Reshaping a minibinder against Clostridium NrdH-redoxin

The target was NrdH-redoxin, a small redox protein from Clostridium, and the binder was an 89-residue minibinder. All structures and binding outcomes described here came from computation, and none was measured.

Target sequence: MVKVYSTPTCPWCVKAKSYLKSQNIEFEDLNVQEDLKAREEMLNLSKQSGVPVINVDGNIVVGFDKPAIDNLLLNK

Starting design: GKKYIVKIEMQRDPEGAKRFEFKTLKEAKTFAENFVADELAQYPKEDVELERHDEIDPEDPRAPKFVDFIDFKSGDTMAISVFEEEDNN

This is the structural model for those sequences.
């Protein structure tokens, strides 16, 4: 289960979601600007308010950290 | 009214982001395209990689109209995004 916490204007969110799609990884896209429950979830998980936040089965990646994403999802 | 923003930012220096305002999308798009072209011209082709996105979410006016990413050999990335904001007047 992969969740991406994002906002509409965030370019790094665009890059993160595009990367995940290119790797055929399914994810839930949570808009923290409009979904207050998702925003609270993000703050609790990451202890900070910046986007994107990517939750890979409980493993939190803050920002578009491609090496961290690859390690968690693609064993790179 | 509406205004159009070109935002230029480095992934490793988010506080150094630059923001430019325009009255029309055409002006913003032209500025962004010229900026990307000028930036790419400063590097050997093998040292940069351009990633282009348009029509990211056409049903959400807050989503960027388009975003270009320039990935540098250093591992840093520049984002050049164009999006619409509401004018508060």
């Amino acid at each position: 289960m992969v969740k991406v916490y994002s906002t509409p204007t965030c370019p790094w969110c665009v890059k993160a979601k595009s990367y995940l799609k290119s790797q055929n990884i399914e994810f839930e896209d949570l808009n923290v600007q409009e979904d207050l429950k998702a925003r609270e979830e993000m703050l609790n998980l990451s202890k900070q308010s910046g986007v994107p936040v990517i939750n890979v089965d409980g493993n939190i990646v803050v920002g578009f950290d491609k090496p961290a994403i690859d390690n968690l999802l693609l064993n790179k | 009214g509406k205004k159009y923003i070109v935002k230029i930012e480095m992934q490793r220096d988010p506080e150094g982001a630059k923001r430019f305002e325009f009255k029309t999308l055409k002006e913003a798009k032209t500025f962004a395209e010229n900026f990307v072209a000028d930036e790419l011209a400063q590097y050997p082709k093998e040292d940069v990689e351009l990633e282009r996105h348009d029509e990211i979410d056409p049903e959400d006016p807050r989503a960027p109209k388009f975003v270009d990413f320039i990935d540098f050999k250093s591992g840093d990335t520049m984002a050049i995004s164009v999006f619409e904001e509401e004018d508060n007047n």

The starting design laid its sheet against a target helix. Binder Glu9, Phe69, Thr77 and Ala79 gathered around target Pro11 and Trp12, while binder Gln11 touched that tryptophan and hydrogen-bonded to the backbone of target Phe64. Binder Glu51 and Asp71 formed salt bridges with target Lys15, and binder His53 and Ile56 met target Val14. Along the target's loops, binder Arg62 paired with target Glu34, and binder Pro64 and Phe83 rested on target Thr9. Each variant was made from the template, meaning the best design so far, and every substitution was in the binder.

1. With methionine in place of Arg62 and isoleucine in place of Thr77, predicted affinity seemed about the same as the template's. Loop residue 62 gave up target Pro8 and Glu34, while Ile77, on strand 5, reached beyond target Trp12 to Lys15 and Phe64. The effects may have cancelled, or both may have been small, and neither substitution was kept.

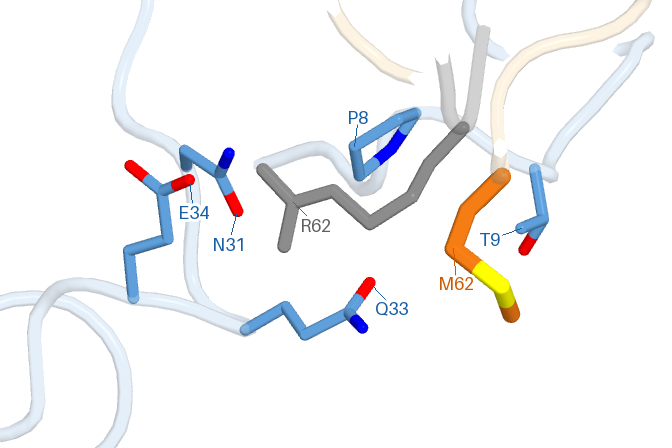
Methionine in place of Arg62 near target Pro8, Thr9 and Glu34, with the old side chain gray, the new one orange and target residues blue. Dashes in these pictures mark polar contacts in a single prediction; the text goes by what most predictions agree on, which may be fewer bonds.

2. Modelled binding, given methionine in place of Gln11 and histidine in place of Arg62, stayed roughly level. Met11 still lay against target Trp12 but lacked the hydrogen bond to target Phe64, and His62 made no salt bridge. Neither polar loop contact appeared essential here. The template stayed unchanged.

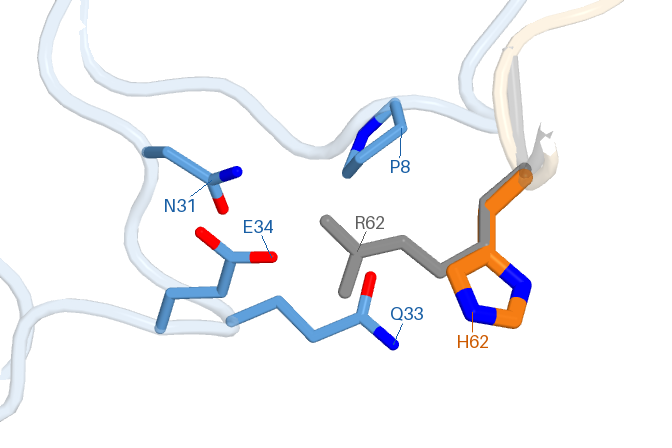
Histidine in place of Arg62, near target Pro8 and Glu34.

3. Arginine in place of Glu51 and methionine in place of Ile56 were predicted to leave the binder far less able to bind. No reliable pose emerged. Reversing the charge on strand 3 plausibly repelled target Lys15, although disturbed loop packing on target Val14 could also have contributed.

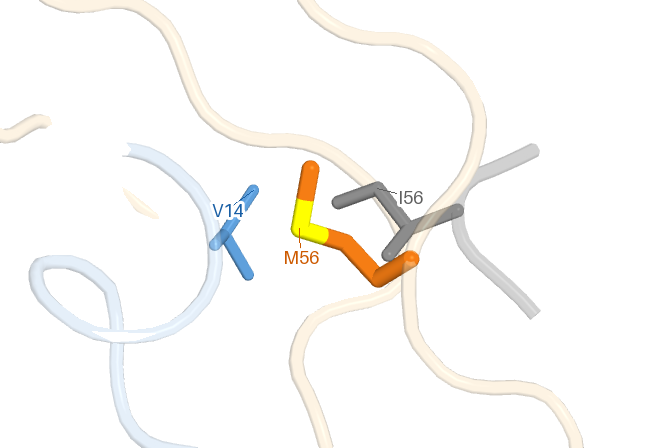
Methionine in place of Ile56, overlaid on the template's pose beside target Val14.

4. For asparagine in place of Asp57 and leucine in place of Pro64, computed binding was higher. Loop residue 57 had no lasting target contact in either form. Leu64 kept target Thr9, added packing on target Pro11 and made a backbone-to-backbone hydrogen bond with target Pro8. Proline lacks an amide hydrogen and restricts its backbone, so removing it probably helped this loop pair with the target. This variant became the template.

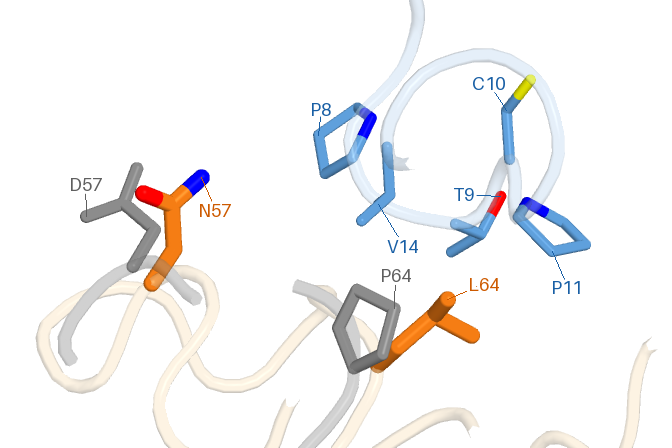
Leucine in place of Pro64 and asparagine in place of Asp57, with target Pro8, Thr9 and Pro11.

5. Within strand 4, methionine in place of Val67 and glutamine in place of Phe69 sharply decreased predicted affinity. Val67 had covered target Val14, and Phe69 had lain across target Pro11, Trp12 and Lys15. The variant could not be placed with confidence, perhaps because a polar amide suited this largely nonpolar patch poorly.

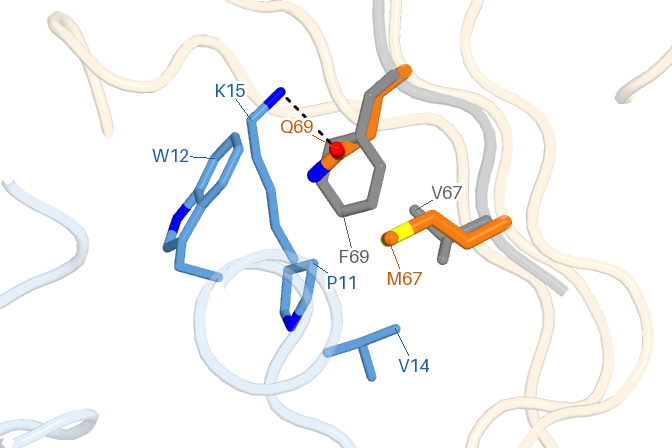
Glutamine in place of Phe69 and methionine in place of Val67, with target Pro11, Trp12, Val14 and Lys15.

6. Following substitution of leucine in place of Arg62 and isoleucine in place of Leu64, expected binding was essentially unaltered. The salt bridge to target Glu34 disappeared, while Ile64 preserved the backbone bond and touched target Thr9, Cys10 and Pro11. Either branched side chain seemed workable at position 64, and the template was retained.

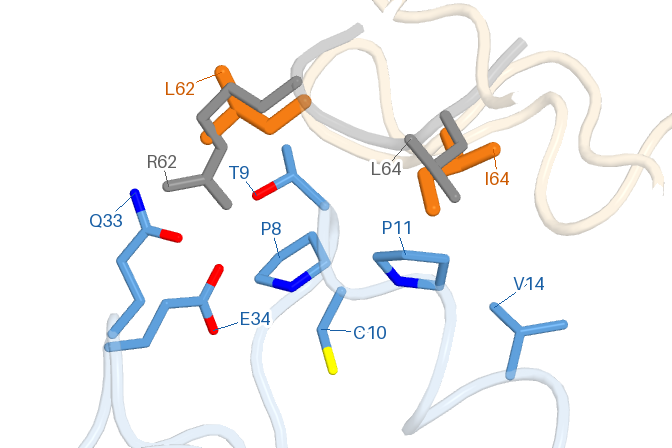
Isoleucine in place of Leu64 and leucine in place of Arg62, with target Pro8, Thr9, Cys10, Pro11 and Glu34.

7. With leucine in place of Phe69 and glycine in place of Asp71, modelled affinity appeared lower than the template's. The smaller Leu69 no longer reached target Pro11, and Gly71 offered target Lys15 no salt bridge. Either loss could have mattered, as could glycine's tendency to destabilize a strand.

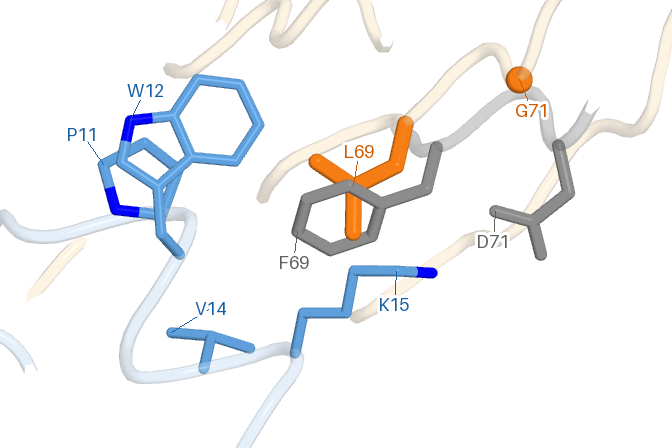
Leucine in place of Phe69 and glycine in place of Asp71, with target Pro11, Trp12 and Lys15.

8. Predicted binding, given tryptophan in place of Ala63 and methionine in place of Ala79, dropped. Met79 kept alanine's partners, and Trp63 only grazed target Thr9. Despite gains elsewhere, the neighbouring loop residues lost their bonds to target Glu34 and Pro8, suggesting that the bulky tryptophan had displaced the loop.

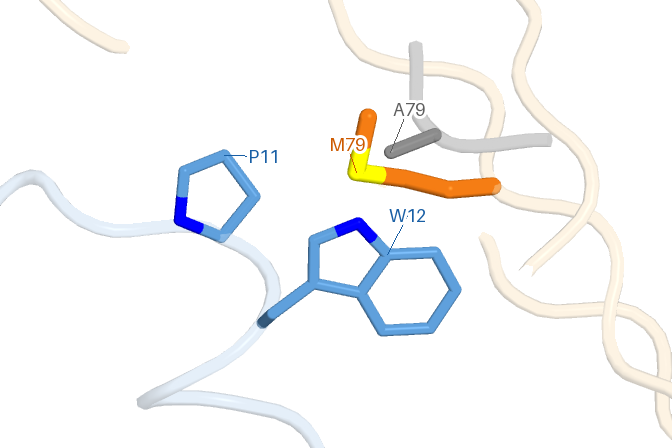
Methionine in place of Ala79, beside target Pro11 and Trp12.

9. Asparagine in place of Gln11 and glutamate in place of Phe69 were expected to leave the binder much less able to bind. Its position on the target became uncertain. Burying a carboxylate against target Pro11 and Trp12 would probably be costly, though the shortened loop residue 11 may have shared the blame.

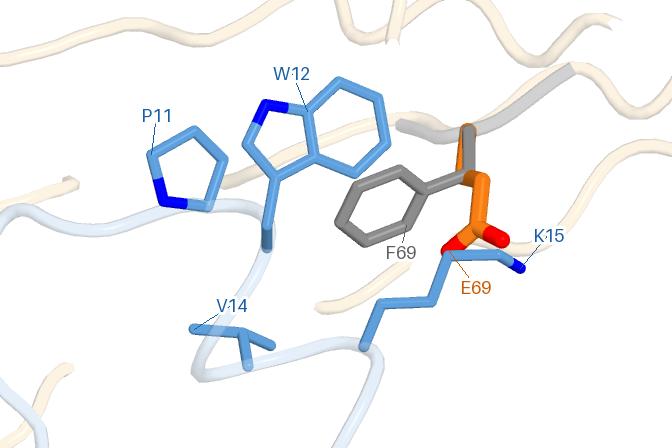
Glutamate in place of Phe69, overlaid on the template's pose near target Pro11, Trp12 and Lys15.

10. For valine in place of Phe69 and tryptophan in place of Ala79, computed binding was far lower. Both positions had faced target Pro11 and Trp12, and no dependable arrangement remained. A large ring on strand 5 apparently could not replace the one removed from strand 4, or was itself too bulky.

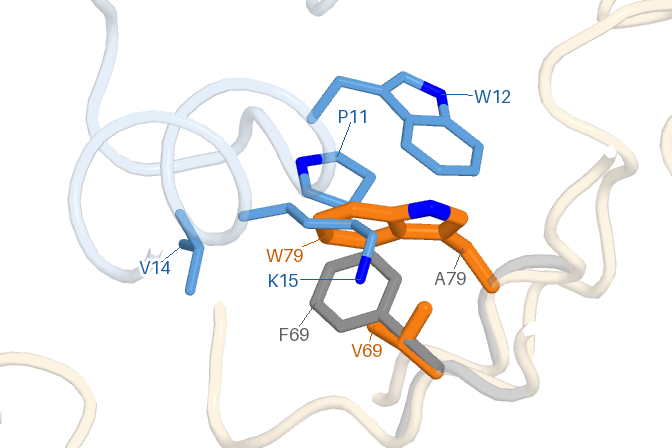
Tryptophan in place of Ala79 and valine in place of Phe69, overlaid on the template's pose near target Pro11 and Trp12.

11. Within the binder, lysine in place of Arg62 and glutamate in place of Asp71 did not appreciably alter predicted affinity. Each preserved its charge and its salt bridge, to target Glu34 and Lys15 respectively. These flexible pairings seemed tolerant of side-chain shape, and the template stood.

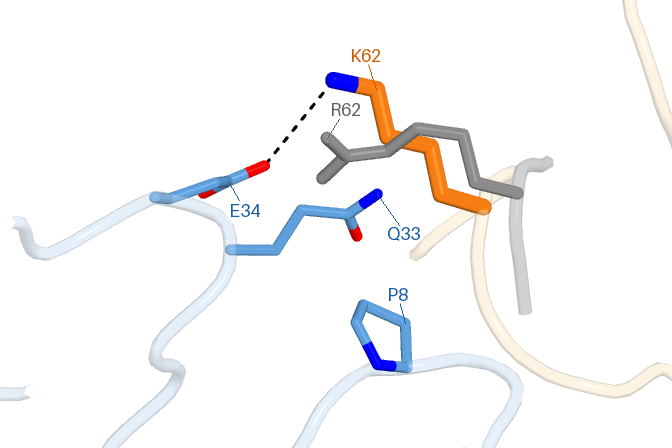
Lysine in place of Arg62, near target Pro8, Gln33 and Glu34.

12. Following substitution of isoleucine in place of Thr77 and phenylalanine in place of Ala79, modelled binding was enhanced. Ile77 added target Phe64 to its contacts, and Phe79 offered target Pro11 and Trp12 a ring where there had been a methyl group. Binder Glu9 switched from packing against that tryptophan to hydrogen-bonding with it. Fuller nonpolar coverage from strand 5 probably helped, although neither substitution was tested alone. Both entered the template.

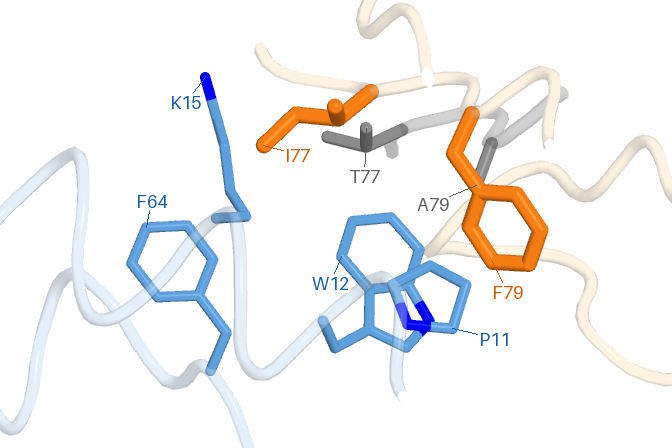
Isoleucine in place of Thr77 and phenylalanine in place of Ala79, with target Pro11, Trp12, Lys15 and Phe64.

13. With isoleucine in place of Leu64 and tyrosine in place of Phe69, predicted affinity seemed lower than the template's. Tyr69 kept the ring's packing and hydrogen-bonded to the backbone of target Pro11 and Lys15. However, Ile64 lacked the bond to target Pro8, and binder Val67 left target Val14. Since Ile64 had been tolerated earlier, the added hydroxyl may have shifted the fit.

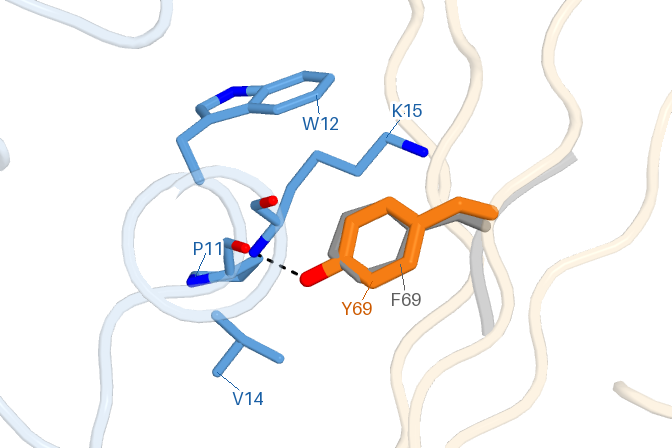
Tyrosine in place of Phe69, with target Pro11, Trp12, Val14 and Lys15.

14. Computed binding, given isoleucine in place of Gln11 and leucine in place of Phe79, fell steeply. Ile11 touched target Phe64 without hydrogen-bonding to it, while Leu79 still met target Pro11 and Trp12. The bonds to target Pro8 and Glu34 also vanished, and binder Phe69 lost target Val14, suggesting a wider change in seating.

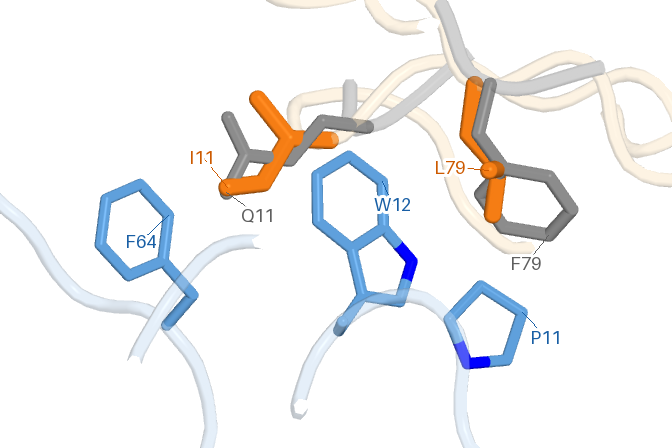
Isoleucine in place of Gln11 and leucine in place of Phe79, with target Pro11, Trp12 and Phe64.

15. Aspartate in place of Glu9 and asparagine in place of Asp71 were predicted to leave the binder far less able to bind. Asp9, on strand 1, was apparently too short to hydrogen-bond with target Trp12. Neutral Asn71 held target Lys15 by a hydrogen bond instead of a salt bridge. Even conservative substitutions can remove useful reach or charge.

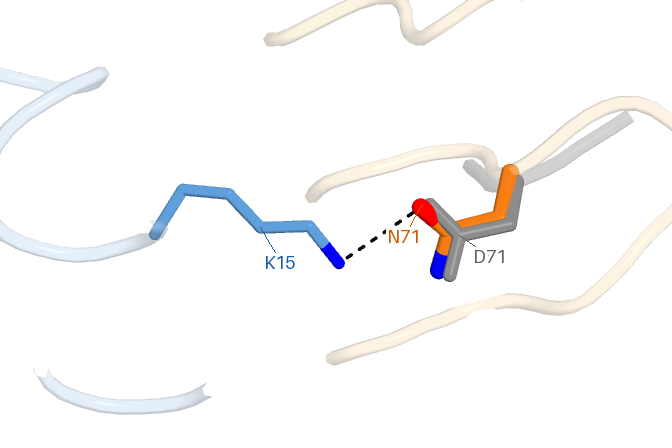
Asparagine in place of Asp71, beside target Lys15.

16. For phenylalanine in place of Lys7 and lysine in place of Glu33, expected binding was higher. Neither position, on strand 1 and helix 1 respectively, steadily touched the target before or after, so the contacts did not explain the gain. This variant became the template.

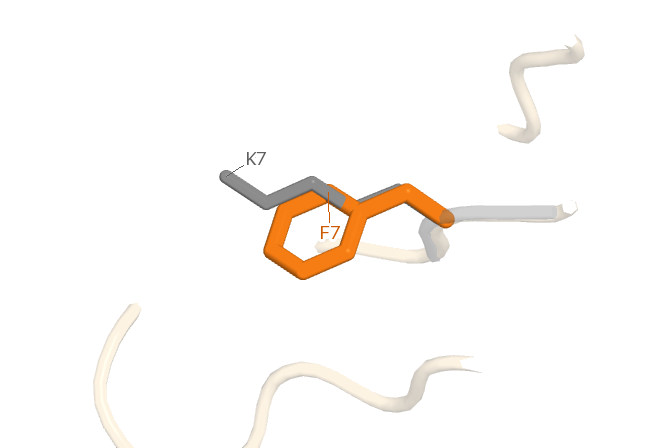
Phenylalanine in place of Lys7, with no target residue close enough to draw.

17. Within the binder, asparagine in place of Gly16 and glutamine in place of Glu84 decreased modelled affinity. These loop and strand 5 positions made no persistent target contact in either design, leaving the cause unclear.

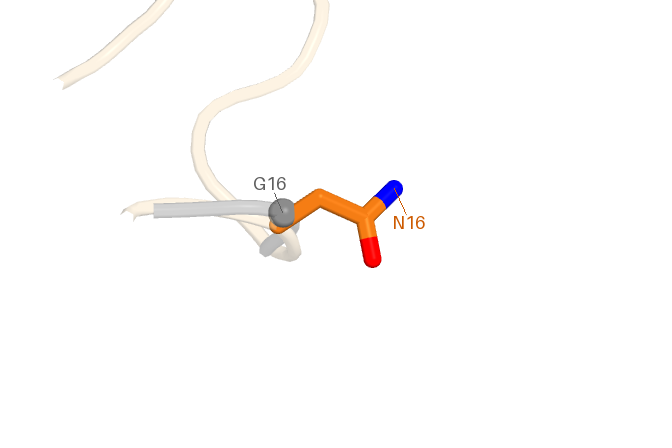
Asparagine in place of Gly16, with no target residue near enough to show.

18. Following substitution of tryptophan in place of Gln11 and isoleucine in place of Ala63, predicted binding was greatly reduced. Trp11 kept glutamine's contacts and added target Pro67, while Ile63 settled on target Thr9. Yet binder Leu64 lost its hold on target Pro8 and Pro11, and binder Val67 lost target Val14. The added loop bulk probably displaced more valuable interactions.

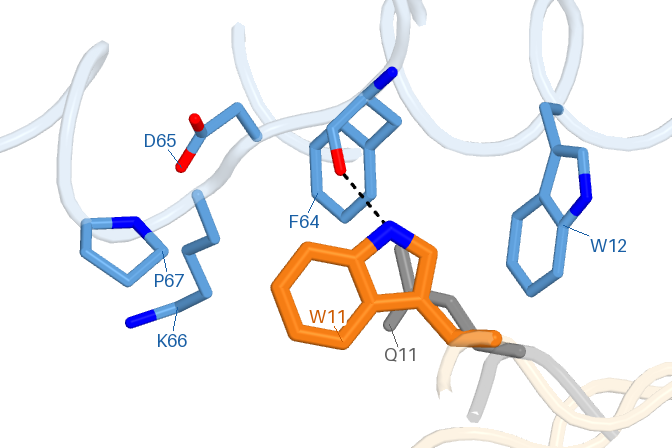
Tryptophan in place of Gln11, with target Trp12, Phe64 and Pro67.

The best design was variant 16, predicted to bind far better than the starting design. It carried the new residues Phe7, Lys33, Asn57, Leu64, Ile77 and Phe79, and its interface was modelled with confidence.

Final design: GKKYIVFIEMQRDPEGAKRFEFKTLKEAKTFAKNFVADELAQYPKEDVELERHDEINPEDPRALKFVDFIDFKSGDIMFISVFEEEDNN

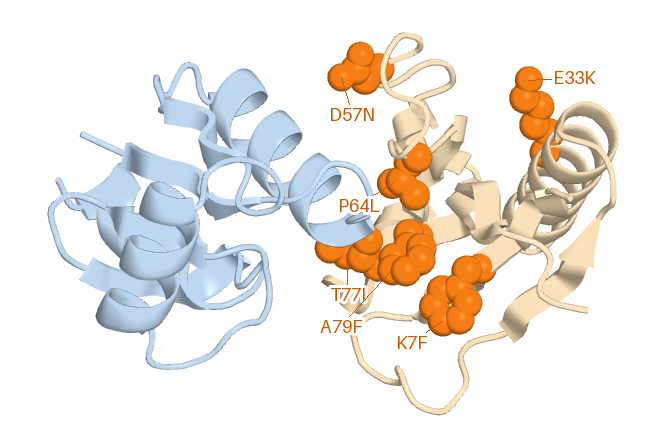
The final complex, with the target pale blue, the binder pale orange and side chains that differ from the start as orange spheres.

The predictions favored a nonpolar cover over target Pro11 and Trp12, built from phenylalanines at binder positions 69 and 79 and isoleucine at 77, with binder Val67 on target Val14. They also favored leucine over proline at binder position 64, with its backbone bonded to target Pro8. Around this core, the preferred binder had Glu9 reaching target Trp12, Gln11 meeting the backbone of target Phe64, and acidic residues at 51 and 71 facing target Lys15. Binder position 62 was permissive.

Because substitutions came in pairs, the warnings about individual binder positions remain inferences. The predictions argued against replacing Phe69, shortening Glu9, removing the negative charge at 51 or 71, and enlarging Ala63. They also disfavored new contacts that came at the cost of the backbone bond to target Pro8.